# A nanobody against the Tetrahymena thermophila oxalate/formate antiporter protein

The starting design is a nanobody modelled with its CDR3 along a target strand and its CDR2 in a hydrophobic patch between that strand and a helix. The target sequence comes from the Tetrahymena thermophila oxalate/formate antiporter protein and may represent one domain. All structures and outcomes here are computed, and none has been tested experimentally.

Target: MIQQIKKYNNLEEFKSSSLLSLQVLHIQMRKIGDEGASGLGSALANCINLSNLTLELSYNQIGAIGASGLGSALANCINLSNLTLDLGENQIGDEGASGLGSALANCINLSNLTLDLEQKQFICFGL

Starting nanobody: QVKLEESGGGLVQAGGSLRLSCAASERLSSRTVMAWFRQAPGAEREFVAVIYGGSGFTYYADSVKGRFTISRDNAKVTVYLQMNNLKREDTAVYFCAVGLGRIISINESWYDYWGQGTQVTVSS

Backbone model:
């Protein structure tokens, strides 16, 4: 079992890396939005040898489409056994959470899943 | 201190159905993580299903997918596990668990409160 963790905090750098060689991956991104989440998902779908993934994507303004897309892309990572996904403080909503759950059901080799879906409470009472 | 009490277990023939309930001693936040685990004789406790009340997220172990459904009521004091098309392999003590940390996980170490368990026995 290879234990080298490859870490990225820049989407374009990650997308241009040797995706097929990645086994243990740690990604931390800021301000990528739904478009960035889709691009990240497309790249992750090519990481077919990935066994361990940590995605720190809190505070990225990711909506339902981005969250569902990430889940669907991860279904292509058929060797994925350990997933940590922090989507806290985004904008995924109930639709995004449901879509993510449905998509993750296709990750059939997961032995560990850790997921943060806590969303920022909308502050309309402050008026 | 939250207390959890499971019910609805029993003896059922293979192919049958049961509905488990887990009642909490007090109202739980819509943002709590609620899960079912099970333990067969001589085995380690294993994940069955999880529901996150803040967003409607659910996730199931592969061995029960398509047969079991986790749900919770609007009052947020009861979580359910509907078990259909039961198999001998589903025989176990079923435990309800609650996590207050808002982390959704298949790993039992993330759960803060546990029920005493209810026995489900599937006969052939």
């Amino acid at each position: 079992m290879i234990q080298q963790i490859k870490k990225y905090n820049n989407l374009e750098e990650f997308k241009s890396s040797s995706l097929l060689s990645l086994q243990v991956l740690h990604i931390q991104m800021r301000k990528i939005g739904d478009e960035g989440a889709s691009g990240l998902g497309s790249a992750l779908a090519n990481c077919i040898n990935l066994s361990n993934l940590t995605l720190e994507l809190s505070y990225n303004q990711i909506g339902a489409i981005g969250a569902s897309g990430l889940g669907s892309a991860l279904a292509n990572c058929i060797n994925l056994s350990n997933l940590t996904l922090d989507l806290g403080e985004n904008q995924i909503g109930d639709e995004g959470a449901s879509g993510l759950g449905s998509a993750l059901a296709n990750c059939i080799n997961l032995s560990n899943l850790t997921l943060d879906l806590e969303q920022k409470q909308f502050i309309c009472f402050g008026l | 201190q939250v207390k959890l009490e499971e019910s609805g277990g029993g003896l059922v023939q293979a192919g049958g159905s049961l509905r488990l309930s887990c009642a909490a001693s007090e109202r739980l936040s819509s943002r709590t993580v609620m899960a079912w685990f099970r333990q067969a004789p001589g085995a380690e406790r294993e994940f069955v299903a999880v529901i996150y009340g803040g967003s409607g997220f659910t996730y199931y172990a592969d061995s029960v997918k398509g047969r079991f459904t986790i749900s919770r009521d609007n009052a947020k004091v009861t979580v359910y596990l509907q078990m259909n098309n039961l198999k001998r392999e589903d025989t176990a003590v079923y435990f309800c668990a609650v996590g207050l940390g808002r982390i959704i996980s298949i790993n039992e170490s993330w759960y803060d409160y546990w029920g005493q368990g209810t026995q489900v026995t599937v006969s052939s």

Numbering is sequential along each chain, with no antibody scheme. The nanobody's Ile104 and Ile106 form backbone hydrogen bonds with target Leu115 and Leu113, while its Phe57 and Tyr59 cover the hydrophobic patch. Its Arg31 and Arg102 form salt bridges with target Glu118. Each mutant is built on, and compared with, the reference, meaning the best design so far.

## CDR2 and the hydrophobic patch

The first replacement, p.Gly56Pro, changes a glycine with no steady target contact. It is predicted to be highly advantageous and becomes the reference. Proline rests against target Asp94, and its ring may also restrain the loop in a useful shape.

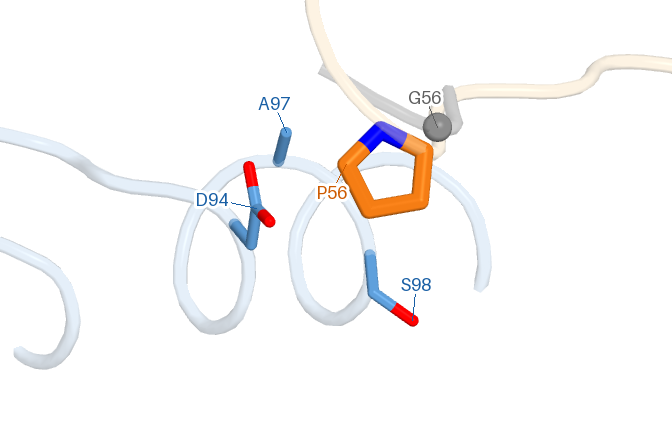
The p.Gly56Pro replacement near target Asp94, Ala97 and Ser98, with the old side chain gray, the new one orange and target residues blue. These views use one predicted model apiece and draw its polar contacts as dashes; a bond that most other predictions lack is treated as absent in the text.

In p.Tyr52Arg, the original tyrosine lies against target Leu117 and hydrogen-bonds to Glu118. The predicted effect is strongly negative. The mutant cannot be placed reliably; despite the nearby acid, flexible arginine probably substitutes poorly for a ring against leucine.

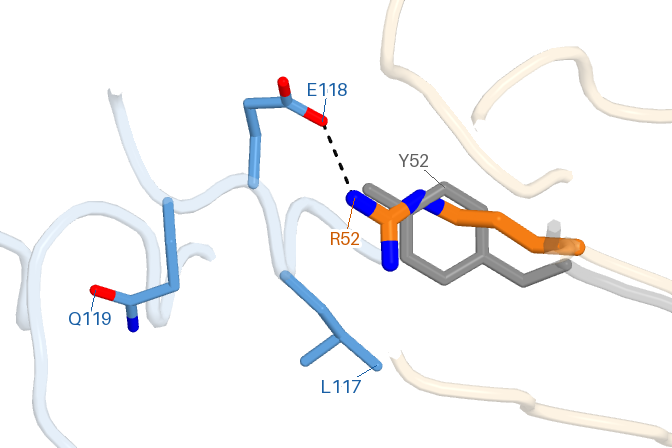
The p.Tyr52Arg replacement near target Leu117, Glu118 and Gln119.

The pair p.Tyr59Trp/p.Ile104Met alters a tyrosine touching target Leu104 and Leu113, and an isoleucine touching Leu115 and Leu117. It is predicted to be severely damaging. The pose becomes uncertain, and either the larger ring or the unbranched methionine could be responsible.

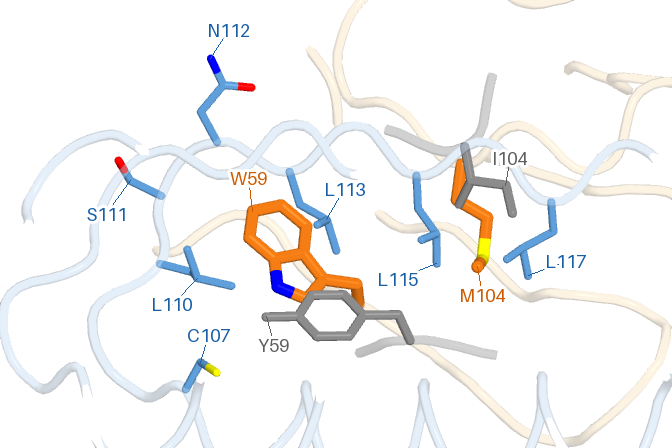
The p.Tyr59Trp/p.Ile104Met replacements near target Leu113, Leu115 and Leu117.

## CDR3 along the strand

With p.Ile103Arg, a positive charge replaces an isoleucine lying against target Asp116. This is predicted to be tolerated, with no real gain, so the reference stays. Arginine contacts target Thr114 without forming a salt bridge to Asp116, and the nanobody's Trp110 loses its own Thr114 contact. The gains and losses may simply cancel.

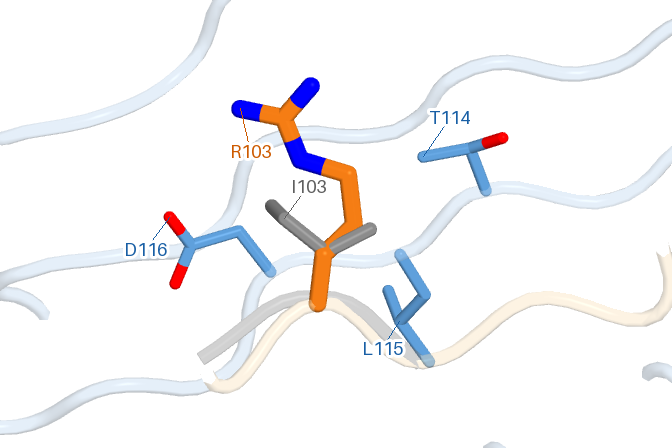
The p.Ile103Arg replacement near target Thr114, Leu115 and Asp116.

In p.Ser55Lys/p.Ile106Tyr, the serine only grazes target Asp94, Ala97 and Leu117, while the isoleucine lies along Ser111, Asn112 and Leu113. The mutant is predicted to bind much more weakly. Lysine gains a salt bridge to target Glu95, tyrosine keeps the isoleucine's contacts, and the nanobody's Ser105 gains a hydrogen bond to Thr114. However, its Arg31, Pro56 and Phe57 lose packing against target Glu118, Asp94 and Leu100, respectively, suggesting that the gains come at the expense of the overall fit.

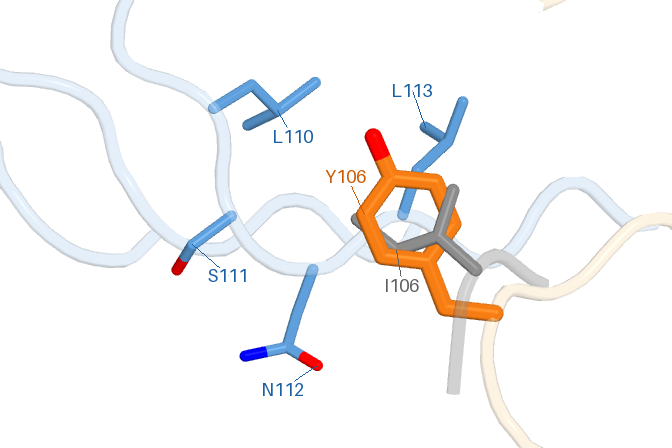
The p.Ile106Tyr replacement near target Ser111, Asn112 and Leu113.

Next comes p.Arg102Pro/p.Ile104Val. In the reference, Arg102 forms salt bridges with target Glu89 and Asp116 and touches Glu118, while Ile104 contacts Leu115 and Leu117. The predicted effect is strongly negative. Proline retains only the Glu118 contact, and valine keeps the backbone hydrogen bond but loses the leucine packing. Valine may be too short, though proline could also strain the loop.

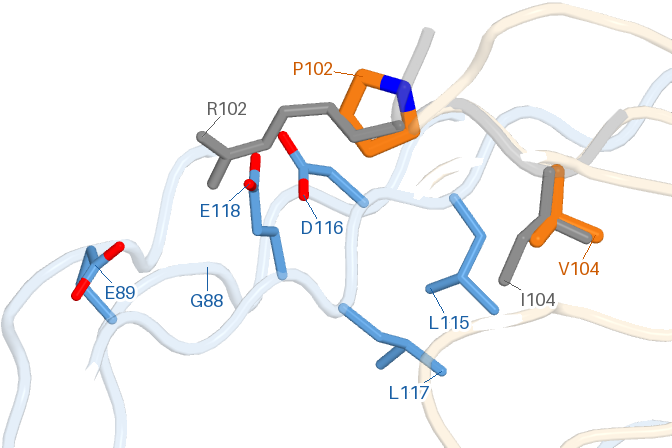
The p.Arg102Pro/p.Ile104Val replacements near target Glu89, Leu115, Asp116, Leu117 and Glu118.

The mutant p.Arg102Tyr/p.Trp110Glu changes the same arginine and the tryptophan resting on target Thr114. It is predicted to be very damaging. Tyrosine touches target Asp116 and Glu118 without salt bridges, and glutamate finds no steady partner. Losing the tryptophan's cover and shifting the charge negative near an acidic surface may both contribute.

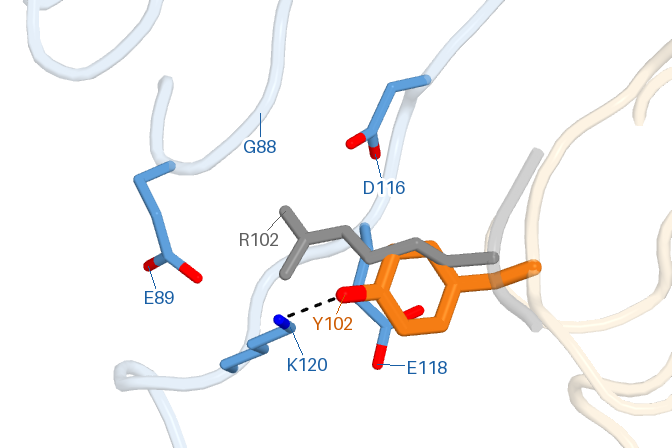
The p.Arg102Tyr replacement near target Glu89, Asp116 and Glu118.

## Where the two loops meet the leucines

In p.Tyr52Val, a small hydrophobic residue replaces the ring that meets target Leu117 and Glu118. The mutant is predicted to bind far more weakly. Valine makes no lasting contact, and the nanobody's Phe57 loses target Leu100 and Leu104. Tyrosine therefore seems to help seat Phe57 as well as cover Leu117.

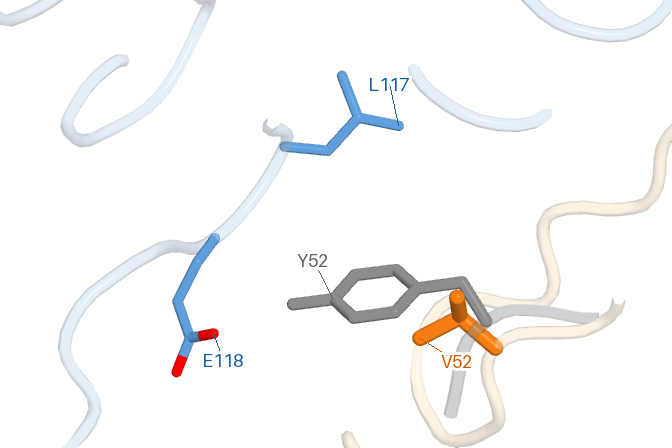
The p.Tyr52Val replacement near target Leu117 and Glu118.

The pair p.Ile103Ala/p.Ile104Gln replaces the isoleucines touching target Asp116 and the Leu115 and Leu117 surface, respectively. The predicted effect is sharply negative. No dependable pose emerges. A polar amide plausibly suits the leucines poorly, but the alanine's share is unknown.

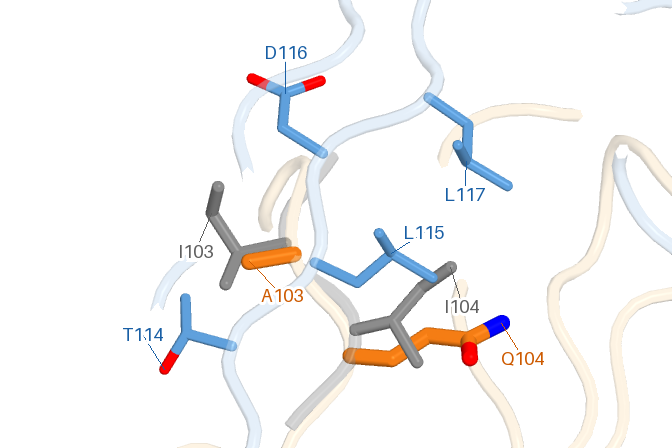
The p.Ile103Ala/p.Ile104Gln replacements near target Thr114, Leu115, Asp116 and Leu117.

With p.Phe57Trp/p.Ile106Val, the starting points are a ring nestled among target Ala97, Leu100, Gly101, Leu104, Leu115 and Leu117, and the isoleucine beside Ser111 to Leu113. The combination is predicted to be severely damaging. Its placement is unresolved; tryptophan may overfill the patch, or valine may fit the strand less well.

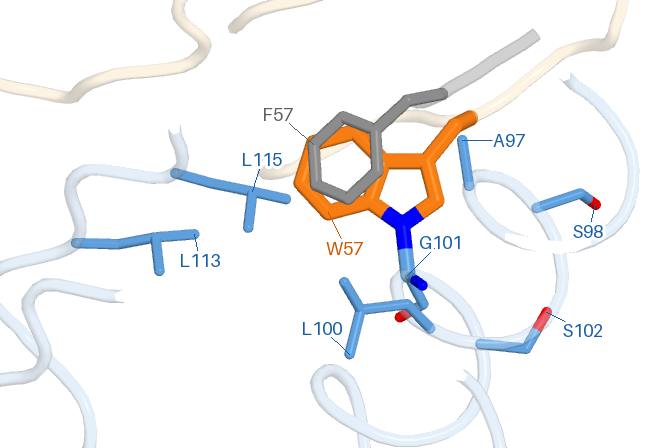
The p.Phe57Trp replacement near target Ala97, Leu100, Gly101, Leu113 and Leu115.

In p.Phe57His/p.Arg102Thr, that same ring changes along with the arginine bridging target Glu89 and Asp116. Much weaker binding is predicted. The pose is again too uncertain to interpret. Histidine's polarity could be a liability among leucines, although threonine may contribute too.

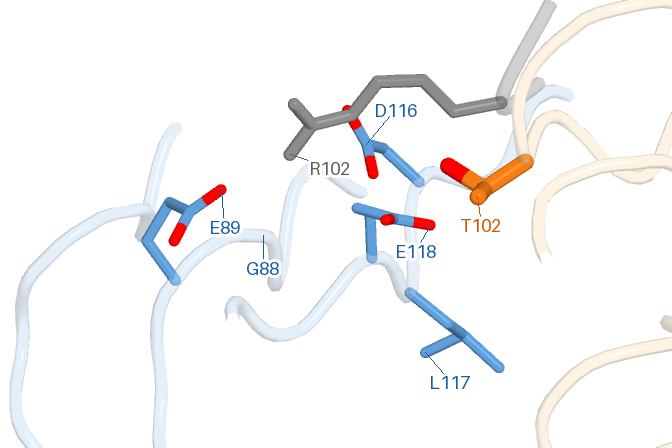
The p.Arg102Thr replacement, laid onto the reference pose, near target Glu89, Asp116 and Glu118.

## The acidic edge and neighbouring loop positions

The pair p.Gly101Arg/p.Arg102Gly moves the nanobody's arginine from its salt bridges with target Glu89 and Asp116 to a position without steady contact. It is predicted to be advantageous and becomes the reference. Arg101 has no regular partner, and Gly102 only brushes target Leu115 and Asp116, so contacts do not explain the gain. Those salt bridges are dispensable here; perhaps glycine relaxes the backbone while arginine preserves the loop's charge.

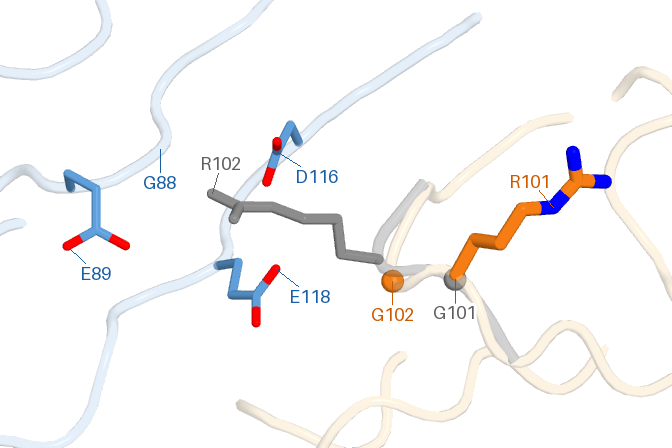
The p.Gly101Arg/p.Arg102Gly replacements near target Glu89, Asp116 and Glu118.

In p.Gly53Leu/p.Ser105Ala, the glycine has no steady contact and the serine hydrogen-bonds to the backbone of target Leu113. The mutant is predicted to bind more tightly, and both replacements are carried forward. Leucine stays clear of the target, alanine just skims Leu113, and the nanobody's Ile103 gains contact with target Thr114. The loops may settle better, but neither replacement can be credited alone.

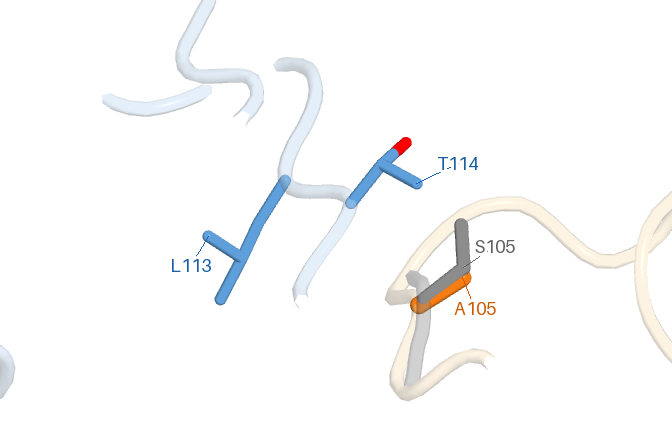
The p.Ser105Ala replacement near target Leu113 and Thr114.

The mutant p.Tyr52Glu/p.Ile104Leu changes the tyrosine, which now contacts only target Leu117, and the isoleucine against Leu115 and Leu117. The predicted effect is strongly negative. Leucine preserves the isoleucine's contacts and Pro56 gains target Ser98, but glutamate scarcely reaches Leu117. Losing the ring and adding an acid near target Glu118 is the likelier cause, consistent with the other Tyr52 mutants.

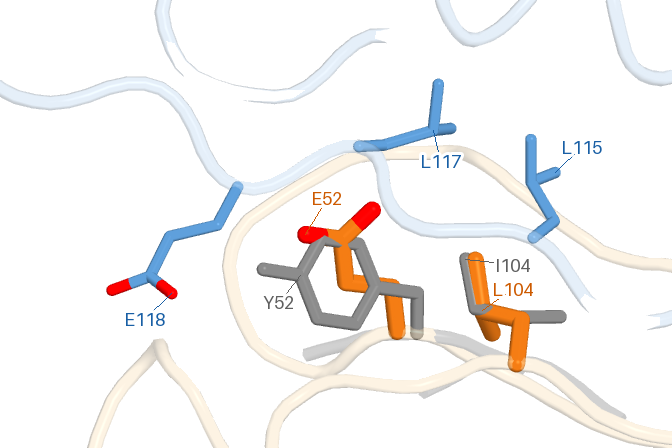
The p.Tyr52Glu/p.Ile104Leu replacements near target Leu115, Leu117 and Glu118.

In p.Tyr59Pro/p.Gly102Leu, the tyrosine covers target Leu104 and Leu113, and the glycine lightly meets Leu115 and Asp116. The pair is predicted to be highly damaging. Proline keeps only Leu113, leucine touches Leu117 and makes backbone hydrogen bonds with Leu117 and Glu118, and the pose shifts. The nanobody's Arg31 trades target Glu118 for Asp94, and its Pro56 leaves Asp94 for Ser102. The new bonds apparently fail to compensate for the disturbed fit.

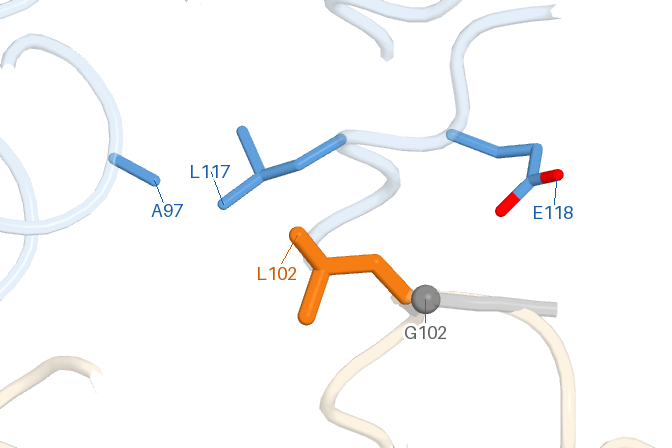
The p.Gly102Leu replacement, with the old nanobody laid onto the new pose, near target Ala97, Leu117 and Glu118.

With p.Pro56Glu/p.Ile103Val, the proline starts against target Asp94 and the isoleucine against Thr114 and Asp116. Far weaker binding is predicted. Glutamate has no steady contact, and valine keeps only Asp116. Giving up the rigid proline for an acid beside target Asp94 probably hurts, though the shorter valine may add to the cost.

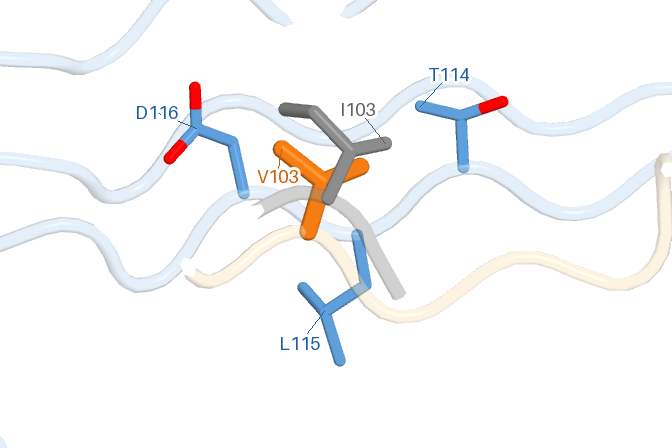
The p.Ile103Val replacement near target Thr114, Leu115 and Asp116.

## The complete interface

The best design carries p.Gly53Leu/p.Gly56Pro/p.Gly101Arg/p.Arg102Gly/p.Ser105Ala. It is predicted to bind much more tightly than the start, with a confidently modelled interface.

Final nanobody: QVKLEESGGGLVQAGGSLRLSCAASERLSSRTVMAWFRQAPGAEREFVAVIYLGSPFTYYADSVKGRFTISRDNAKVTVYLQMNNLKREDTAVYFCAVGLRGIIAINESWYDYWGQGTQVTVSS

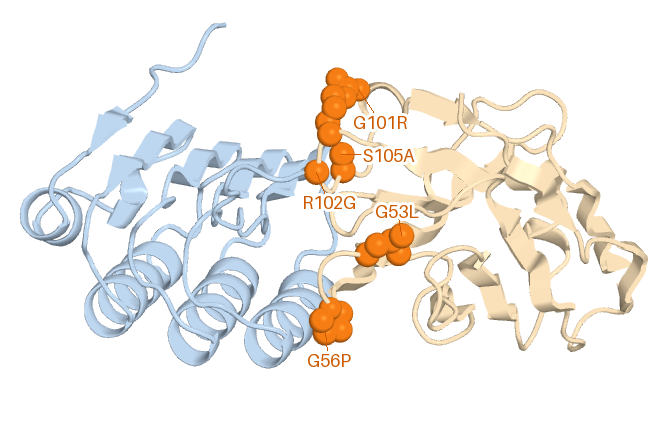
The final complex, with the target pale blue, the nanobody pale orange and side chains differing from the start as orange spheres.

The predictions favor aromatic cover of the target's leucines from the nanobody's Tyr52, Phe57 and Tyr59, with a rigid Pro56 beside target Asp94. Along the strand, they favor hydrophobic Ile104 and Ile106, backbone-paired with target Leu115 and Leu113, and Trp110 over Thr114. The evidence is clearest for Tyr52 and Pro56, since the others change only in pairs. Nanobody position 103 accepts isoleucine or arginine, and glycine suits 102 when arginine occupies 101.

At the rim, the favored design keeps Arg31 paired with target Glu118, and framework Asp62 and Lys65 against target Ile108 and the Ala105 backbone. The predictions argue against losing the Tyr52 ring, resizing the other core side chains or making them polar, placing acids near target Asp94 or Glu118, and gaining salt bridges at the cost of hydrophobic fit.